# Mutating a minibinder against a lipoprotein

The target is a lipoprotein with this sequence: MKRTLLLALILLLTACGQNDDDITGDPNSPGYVATQYFYALYNHDNLERATQYATPKLARIMRSYGTASQFTRNLVNLQYDQVTIELDRTEMSVRQQYGDRATINLVFTGHFHGNQVDDMRSVKMIRERGDWLVSEIVPDPYGR

The starting binder has 63 residues: PPHPDKDALVAWYYEMRELLARSRDDPEAAERLEALYRRFRENFPHFRRGLLPAIERVIAARR

In silico complex, binder last:
């Protein structure tokens, strides 16, 4: 498909390494989109950019916080000065793609205010009109 | 083998969560939980989620 090829072409021109795939993977994959969503929040500190990877419903919730840092502080409850965001690719992490749905696990490693902070989050993904979008950050029953 | 990579973190976290849920009624689950928790803390000492204090309460209650 020419539309898919155009998006992949941009990424291919900048990153041809298959070994370092957390950001440079298939741009149409739910794992890539989930990674880009959090990268926009933490590394770009850019709420509007992050909403482009989210469903309209989640984007509306995100905008209610005003900024990326307010959203990550209060809804995500996870703050970083510096973070690396990586997909969990284990068999345990069933990236079960039932048509237009997937669940993605992400590992966060980094620092906040001089302390190392490691954590994980799960997101639900839904595909709409050929695009994978983040629909929900899954709550943890034991809290954040 | 207990490898301290990011992929072990997610697998061990979910296993600990499952074991914790069964630990009140299953002493073998509680024993596995304590062993896995020790390995988890050794390999991921900076990991923080509310599951960890909940596990510590179960371990403390067994002593």
């Amino acid at each position: 498909m020419k539309r898919t090829l155009l998006l992949a072409l941009i990424l291919l021109l900048t990153a041809c390494g298959q070994n370092d795939d957390d950001i440079t993977g298939d741009p149409n994959s739910p794992g890539y989109v989930a990674t880009q969503y959090f990268y926009a929040l933490y590394n770009h500190d850019n709420l509007e950019r992050a909403t482009q990877y989210a469903t309209p419903k989640l984007a509306r919730i995100m905008r209610s916080y005003g900024t990326a840092s307010q959203f990550t502080r209060n809804l995500v409850n996870l703050q970083y000065d510096q973070v690396t965001i990586e997909l969990d690719r284990t068999e345990m992490s069933v990236r079960q793609q039932y048509g237009d749905r997937a669940t993605i696990n992400l590992v966060f490693t980094g620092h906040f205010h001089g302390n190392q902070v490691d954590d994980m989050r799960s997101v639900k993904m839904i595909r709409e009109r050929g695009d994978w979008l983040v629909s929900e950050i899954v709550p943890d029953p034991y809290g954040r | 083998p207990p490898h301290p990579d990011k992929d072990a973190l997610v697998a061990w976290y979910y296993e600990m969560r499952e074991l914790l849920a069964r630990s009140r009624d299953d002493p073998e689950a509680a024993e596995r939980l304590e062993a896995l928790y020790r390995r988890f803390r050794e390999n991921f000492p900076h990991f923080r989620r509310g599951l960890l204090p909940a596990i510590e309460r179960v371990i403390a209650a067994r002593r």

The site runs across the target's β-strands, taking in V107 and M120 alongside the acidic E86, D88, D118 and D119, and continues into a loop carrying D140 and Y142. The binder lays helix 1 over the strands, pairs the backbone of its 46–49 loop with target D118, and brings helix 3 up to target Y142. All structures and binding outcomes here are computed, not measured.

Each step mutates the current lead, the best design so far. Residues numbered up to 63 are the binder's, and all higher numbers are the target's.

## Step 1: L51V

L51V shortens a helix 3 leucine that rests on target Y142. The predicted interaction is essentially undisturbed by the mutation, and the starting design remains the lead. Valine still reaches Y142, which probably explains the tolerance, although binder Y13 loses its hydrogen bond to D140.

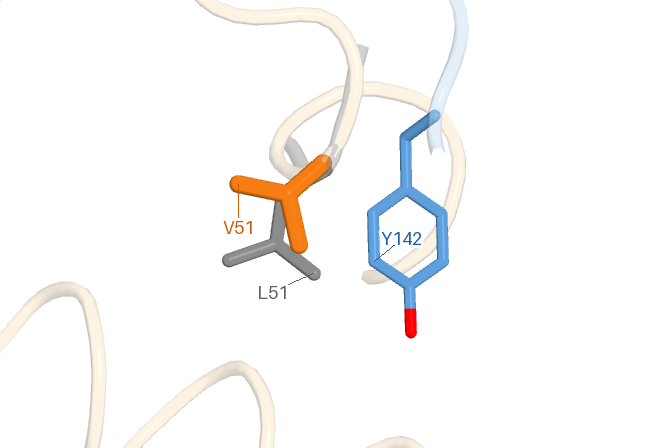
L51V beside target Y142, with the old side chain gray, the new one orange and target residues blue. Each close-up shows one of several predicted models, with close polar atoms joined by dashes; a bond that most other predictions lack is treated as absent in the text.

## Step 2: A11M, Y14E, R17K and F47R

Binder A11 has no steady partner, Y14 contacts target M92, N105, M120 and S122, R17 lies against Y142, and F47 covers D118 through M120. Consider A11M, Y14E, R17K and F47R together, which tend to worsen predicted binding severely. No reliable pose emerges. Replacing two rings around M120 with charges is a plausible cause, but the four effects cannot be separated.

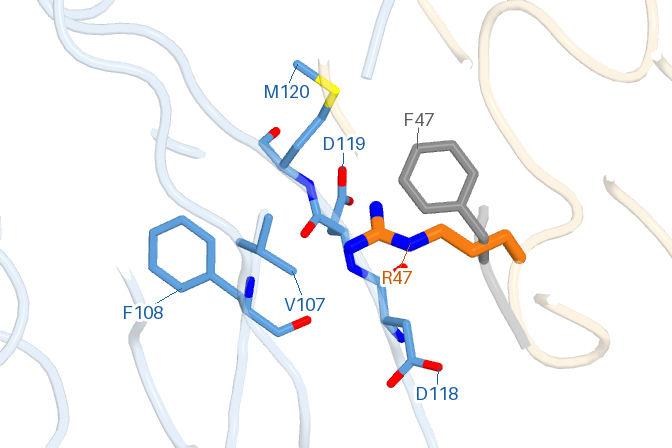
F47R, laid onto the earlier pose, near target V107 and D118 through M120.

## Step 3: Y14N

Y14N removes a ring that lies on target M92 and M120 and hydrogen-bonds through its hydroxyl to N105 and S122. If tested, it should come out behind the current lead. Asparagine only grazes M120, and binder L9, V10 and Y13 lose contacts too, suggesting that a large side chain here helps seat helix 1.

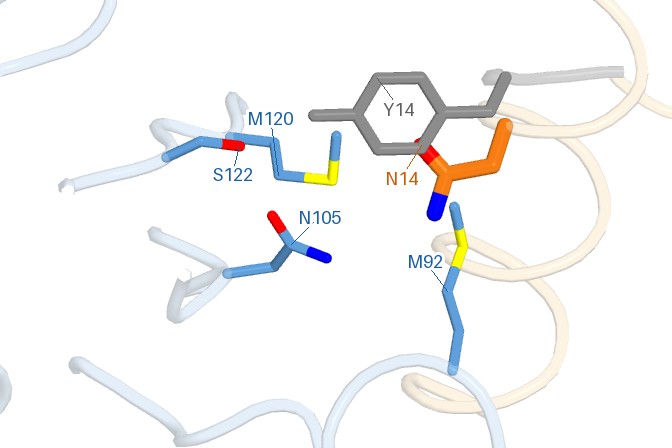
Y14N with target M92, N105, M120 and S122.

## Step 4: K6A

K6A trims a helix 1 lysine that leans on target E86 and V107. The binder bearing it is predicted to engage the target more tightly than the current lead does, and takes its place. Alanine keeps V107, binder L9 shifts from M120 to V107, and binder D7 gains a hydrogen bond to the R89 backbone. A small residue may let this end of the helix settle better.

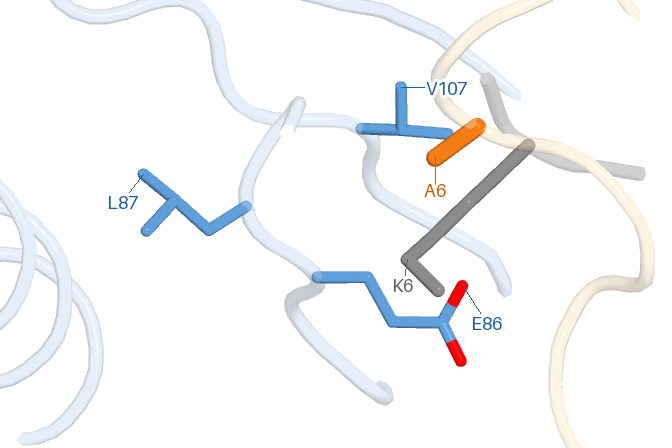
K6A with target E86, L87 and V107.

## Step 5: F47N and R49W

In the binder's loop, F47 covers target D118 through M120, while R49 forms salt bridges with D119 and D140 and hydrogen-bonds to the M120 backbone. With F47N and R49W, the modelled association seems to deteriorate sharply. The binder can no longer be placed with confidence, perhaps because the loop gives up both its hydrophobic cover and its charge pairing.

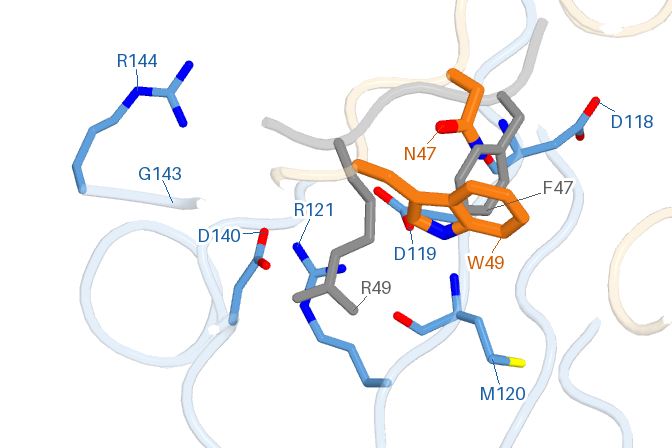
F47N and R49W among target D118 through R121 and D140.

## Step 6: R48E and L51R

Binder R48 pairs its backbone with target D118, and L51 sits on Y142. Due to R48E and L51R, the predicted interaction is badly undermined, leaving no trustworthy pose. Glutamate could make the same backbone bond, so repulsion from the acidic strand is one suspect. Putting a charge in place of the leucine is another.

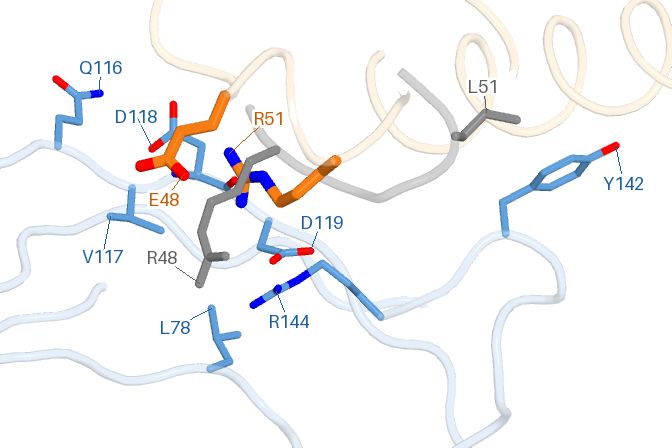
R48E and L51R, laid onto the earlier pose, near target D118, D119, Y142 and R144.

## Step 7: H3P

Binder H3, near the N-terminus, only brushes target E86. Consider H3P, which tends to leave predicted binding alone and is not kept. Proline finds no lasting contact, as befits a position at the edge of the interface.

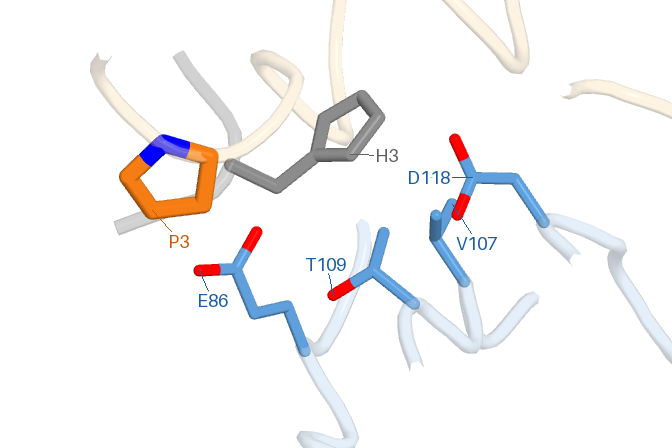
H3P near target E86, V107, T109 and D118.

## Step 8: Y14F, L20V, G50P and A54L

Binder Y14 lies on target M120 and hydrogen-bonds to N105 and S122. L20 and A54 touch Y142, while G50 skims Y142 through R144. If Y14F, L20V, G50P and A54L are tested together, they should come out ahead of the current lead, so all four are carried forward.

F14 sits against N105 and M120, so the hydroxyl appears dispensable in this combination. P50 now rests on Y142 and G143, L54 keeps the Y142 contact, and V20 hardly reaches it. Proline may stiffen the start of helix 3 while leucine offers more nonpolar surface, but no single mutation can be credited.

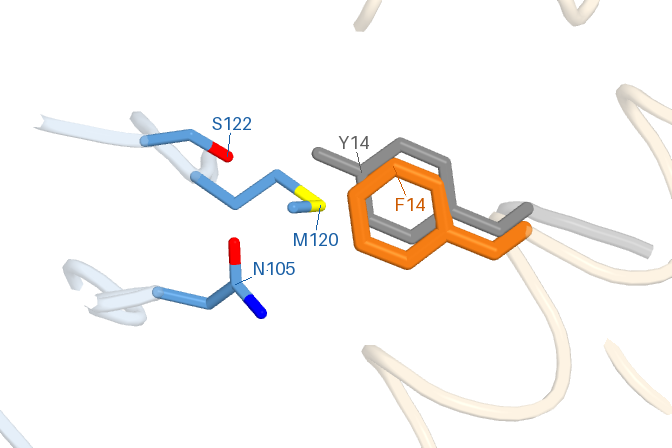
Y14F with target N105, M120 and S122.

## Step 9: P50Y

P50Y replaces the new proline against target Y142 and G143. The binder bearing it is expected to engage the target far less tightly than the current lead does. The pose changes, and Y50 ends up on T90, elsewhere on the site. The original arrangement probably cannot accommodate so large a ring.

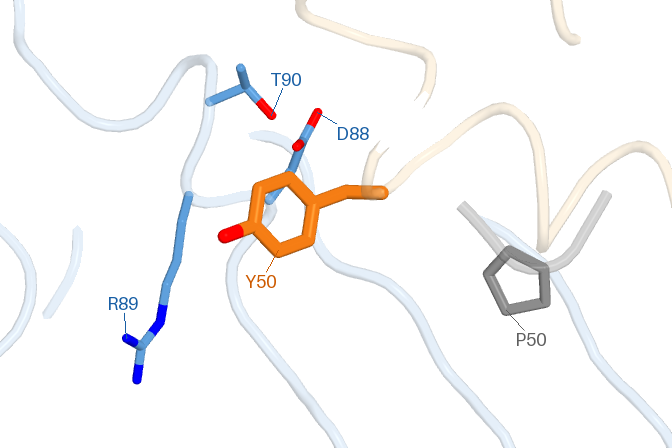
P50Y near target D88, R89 and T90, with the old binder laid onto the new pose.

## Step 10: D7H and P53D

Binder D7 touches target T90 and bonds to the R89 backbone, but sits close to the like-charged D88. P53 has no steady partner. With D7H and P53D, the modelled association seems to improve, and this becomes the current lead.

H7 keeps T90 and hydrogen-bonds to D88, while D53 stays out of contact. Along helix 1, L9 regains M120 and R17 gains a salt bridge to D140. Trading repulsion for a hydrogen bond is the likelier explanation, though an indirect effect of P53D remains possible.

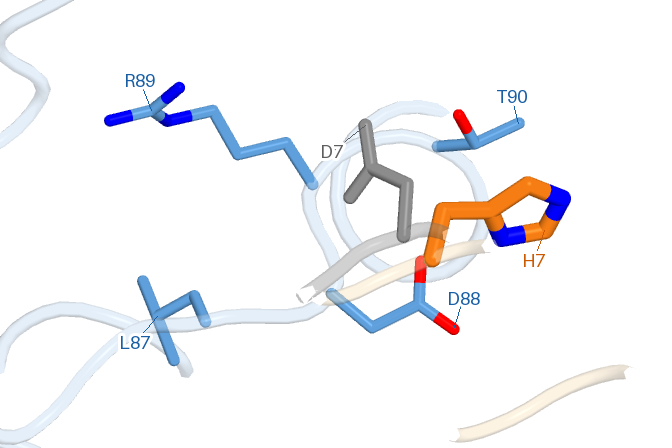
D7H with target L87 through T90.

## Step 11: P50L

P50L exchanges the proline, which in this lead lies on target G143 and R144. Due to the mutation, the predicted interaction is undermined. Yet L50 keeps R144, and both it and binder L51 gain backbone hydrogen bonds to Y142, although R17 leaves P141. The contacts do not readily explain the loss; proline's rigidity may be what is missing.

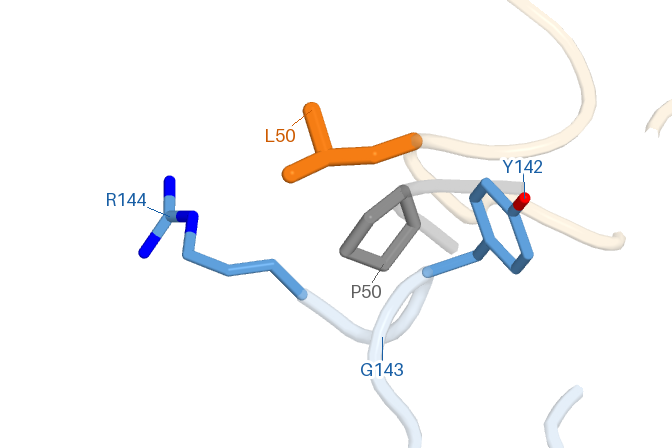
P50L with target Y142, G143 and R144.

## Step 12: H7S, F14N, E18A and R63Q

Binder H7 contacts target D88 and T90, F14 covers N105 and M120, and E18 and R63 have no steady partners. Consider H7S, F14N, E18A and R63Q, which together tend to worsen computed binding greatly. S7 keeps the D88 bond but loses T90, N14 holds nothing, and binder Y13 leaves D140. Losing the ring at 14 probably contributes, as in step 3.

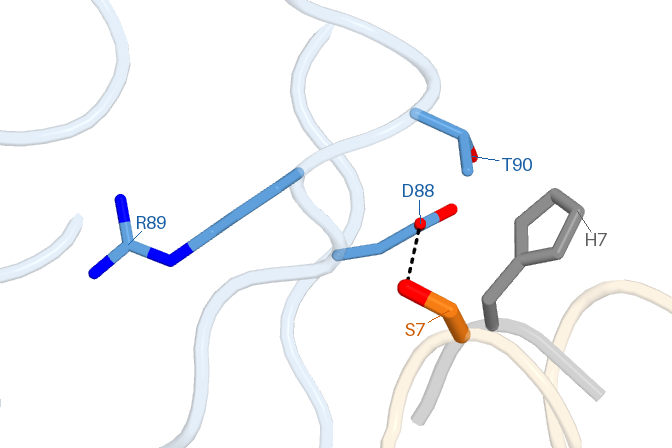
H7S with target D88, R89 and T90.

## Step 13: A6K, H7S, P50G and L54P

Binder A6 touches target V107, H7 meets D88 and T90, P50 lies on G143 and R144, and L54 on Y142. If A6K, H7S, P50G and L54P are tested together, they should come out far behind the current lead.

K6 spreads over E86, V107 and T109, and binder R48 gains a salt bridge to D119, but S7 and G50 make only glancing contacts. P54 still meets Y142, though proline may distort helix 3 here. Both ends of the interface probably suffer.

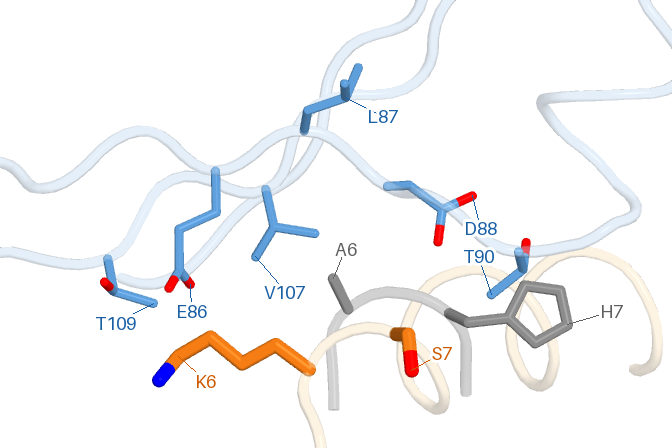
A6K and H7S with target E86, D88, T90, V107 and T109.

## Step 14: R17I and R49N

Both binder arginines form salt bridges with target D140. R17 also lies along P141 and Y142, and R49 also holds D119 and the M120 backbone. The binder bearing R17I and R49N is predicted to engage the target less tightly than the current lead does. I17 scarcely reaches P141, N49 hydrogen-bonds to D119, and binder Y13 loses D140. Leaving the acidic patch without its positive partners is the likely cost.

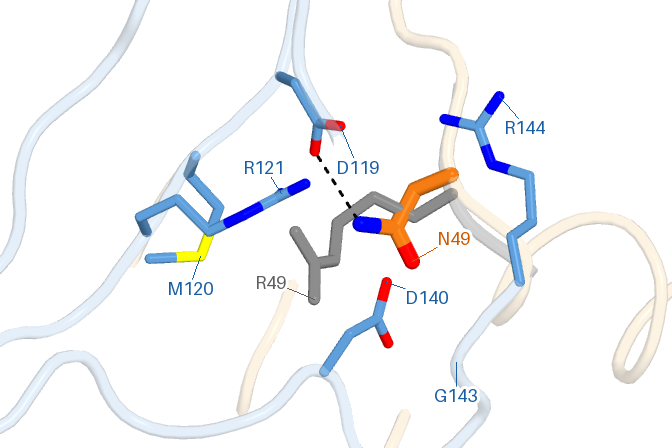
R49N with target D119, M120, R121 and D140.

## Step 15: H7F

H7F replaces the histidine that hydrogen-bonds to target D88 and touches T90. With this mutation, the modelled association seems to deteriorate drastically, and no dependable pose is found. Phenylalanine presumably presents the carboxylate with a larger ring that cannot donate a hydrogen bond.

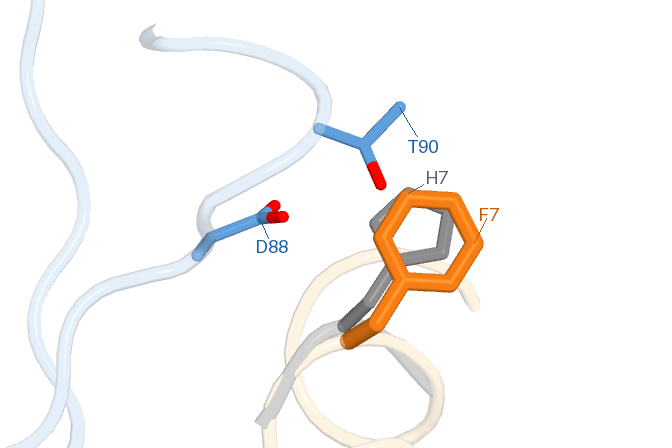
H7F, laid onto the earlier pose, beside target D88 and T90.

## Step 16: R17A and P50G

Binder R17 spans target D140 through Y142, and P50 covers G143 and R144. Due to R17A and P50G, the predicted interaction is severely undermined. Both small replacements merely brush the target's loop, while binder Y13 loses D140 and V20 loses Y142. Lost charge pairing and a more flexible backbone may together loosen the grip on this loop.

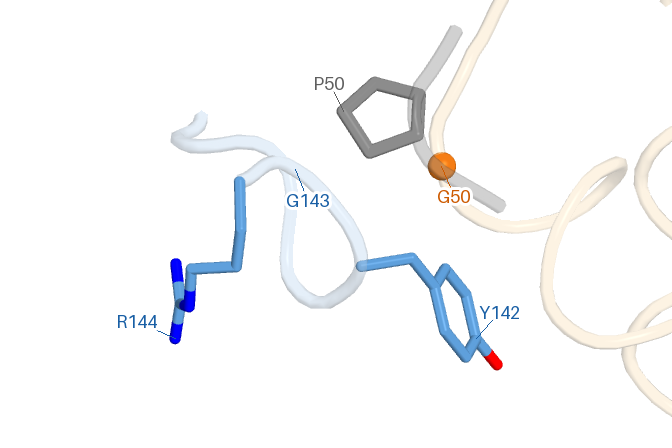
P50G with target Y142, G143 and R144.

## Step 17: H7Y

Binder H7 is again the starting point, bonded to target D88 and resting on T90. Consider H7Y, which tends to worsen predicted binding by a wide margin. Tyrosine keeps T90 but loses the D88 bond. Taken with H7F, this suggests that histidine suits the spot through its size and the placement of its donor, which a larger aromatic ring cannot reproduce.

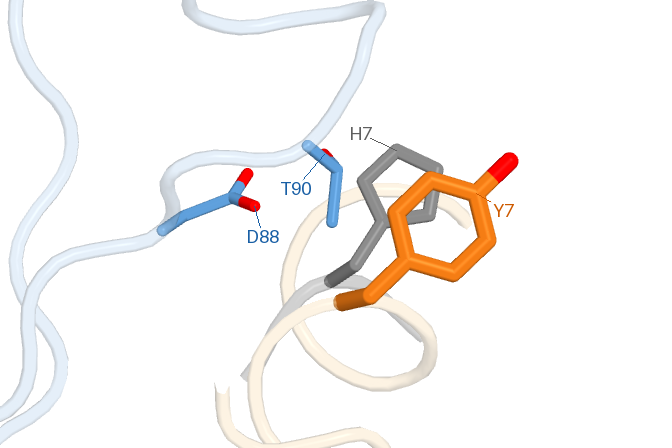
H7Y beside target D88 and T90.

## Step 18: A6M and V10R

Binder A6 touches target V107, and V10 nestles among D88, N105 and M120. If A6M and V10R are tested together, they should come out far behind the current lead. M6 extends over E86 through D88 and R10 forms a salt bridge with E91, but binder H7 loses its D88 bond and L9 loses V107 and M120. The longer side chains probably prop helix 1 away from the strands.

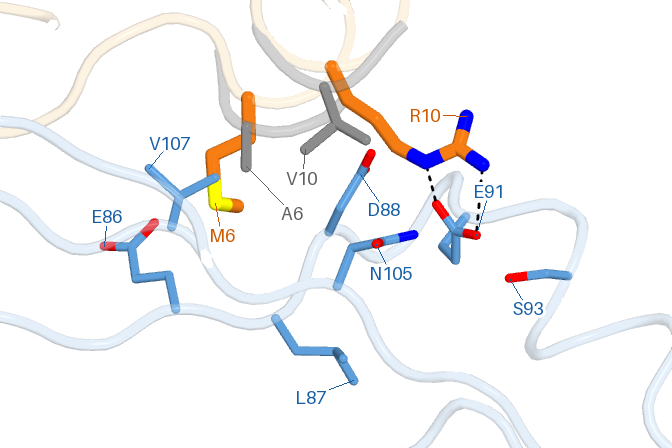
A6M and V10R with target E86, D88, E91, N105 and V107.

## The resulting design

The best design is the lead from step 10, carrying K6A, D7H, Y14F, L20V, G50P, P53D and A54L. It is predicted to bind far better than the start, with a confidently modelled interface.

Its sequence is: PPHPDAHALVAWYFEMRELVARSRDDPEAAERLEALYRRFRENFPHFRRPLLDLIERVIAARR

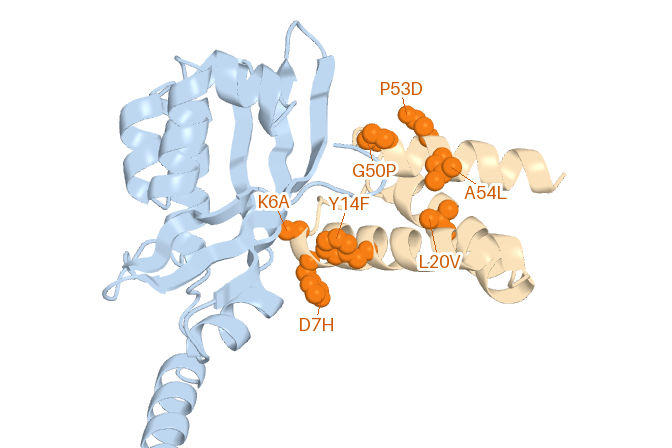
The final complex, with the target pale blue, the binder pale orange and side chains that differ from the start as orange spheres.

## What this target wants from a binder

On helix 1, the predictions favor a compact nonpolar face against target V107 and M120: alanine at 6, leucine at 9, valine at 10 and an aromatic ring at 14. Beside target D88, they favor histidine at 7 as a modestly sized hydrogen-bond donor.

In the binder's loop, the favored designs pair the backbone of 46 and 48 with target D118 and keep F47 on M120. Arginines at 17 and 49 answer the acidic D119 and D140, helped by Y13. Helix 3 does best with proline at 50 against target G143 and R144, and aliphatic residues at 51 and 54 on Y142. The preferences at 6, 7, 14 and 50 have support from single mutations, while most others rest on combined mutations or contacts alone.

The predictions disfavor long side chains at 6 and 10, phenylalanine or tyrosine at 7, a small polar residue at 14, and replacing P50. They also disfavor combinations that remove F47, strip the arginines or bring negative charge toward the acidic strand. Extra contacts, even salt bridges, do not seem to compensate for disturbing this arrangement.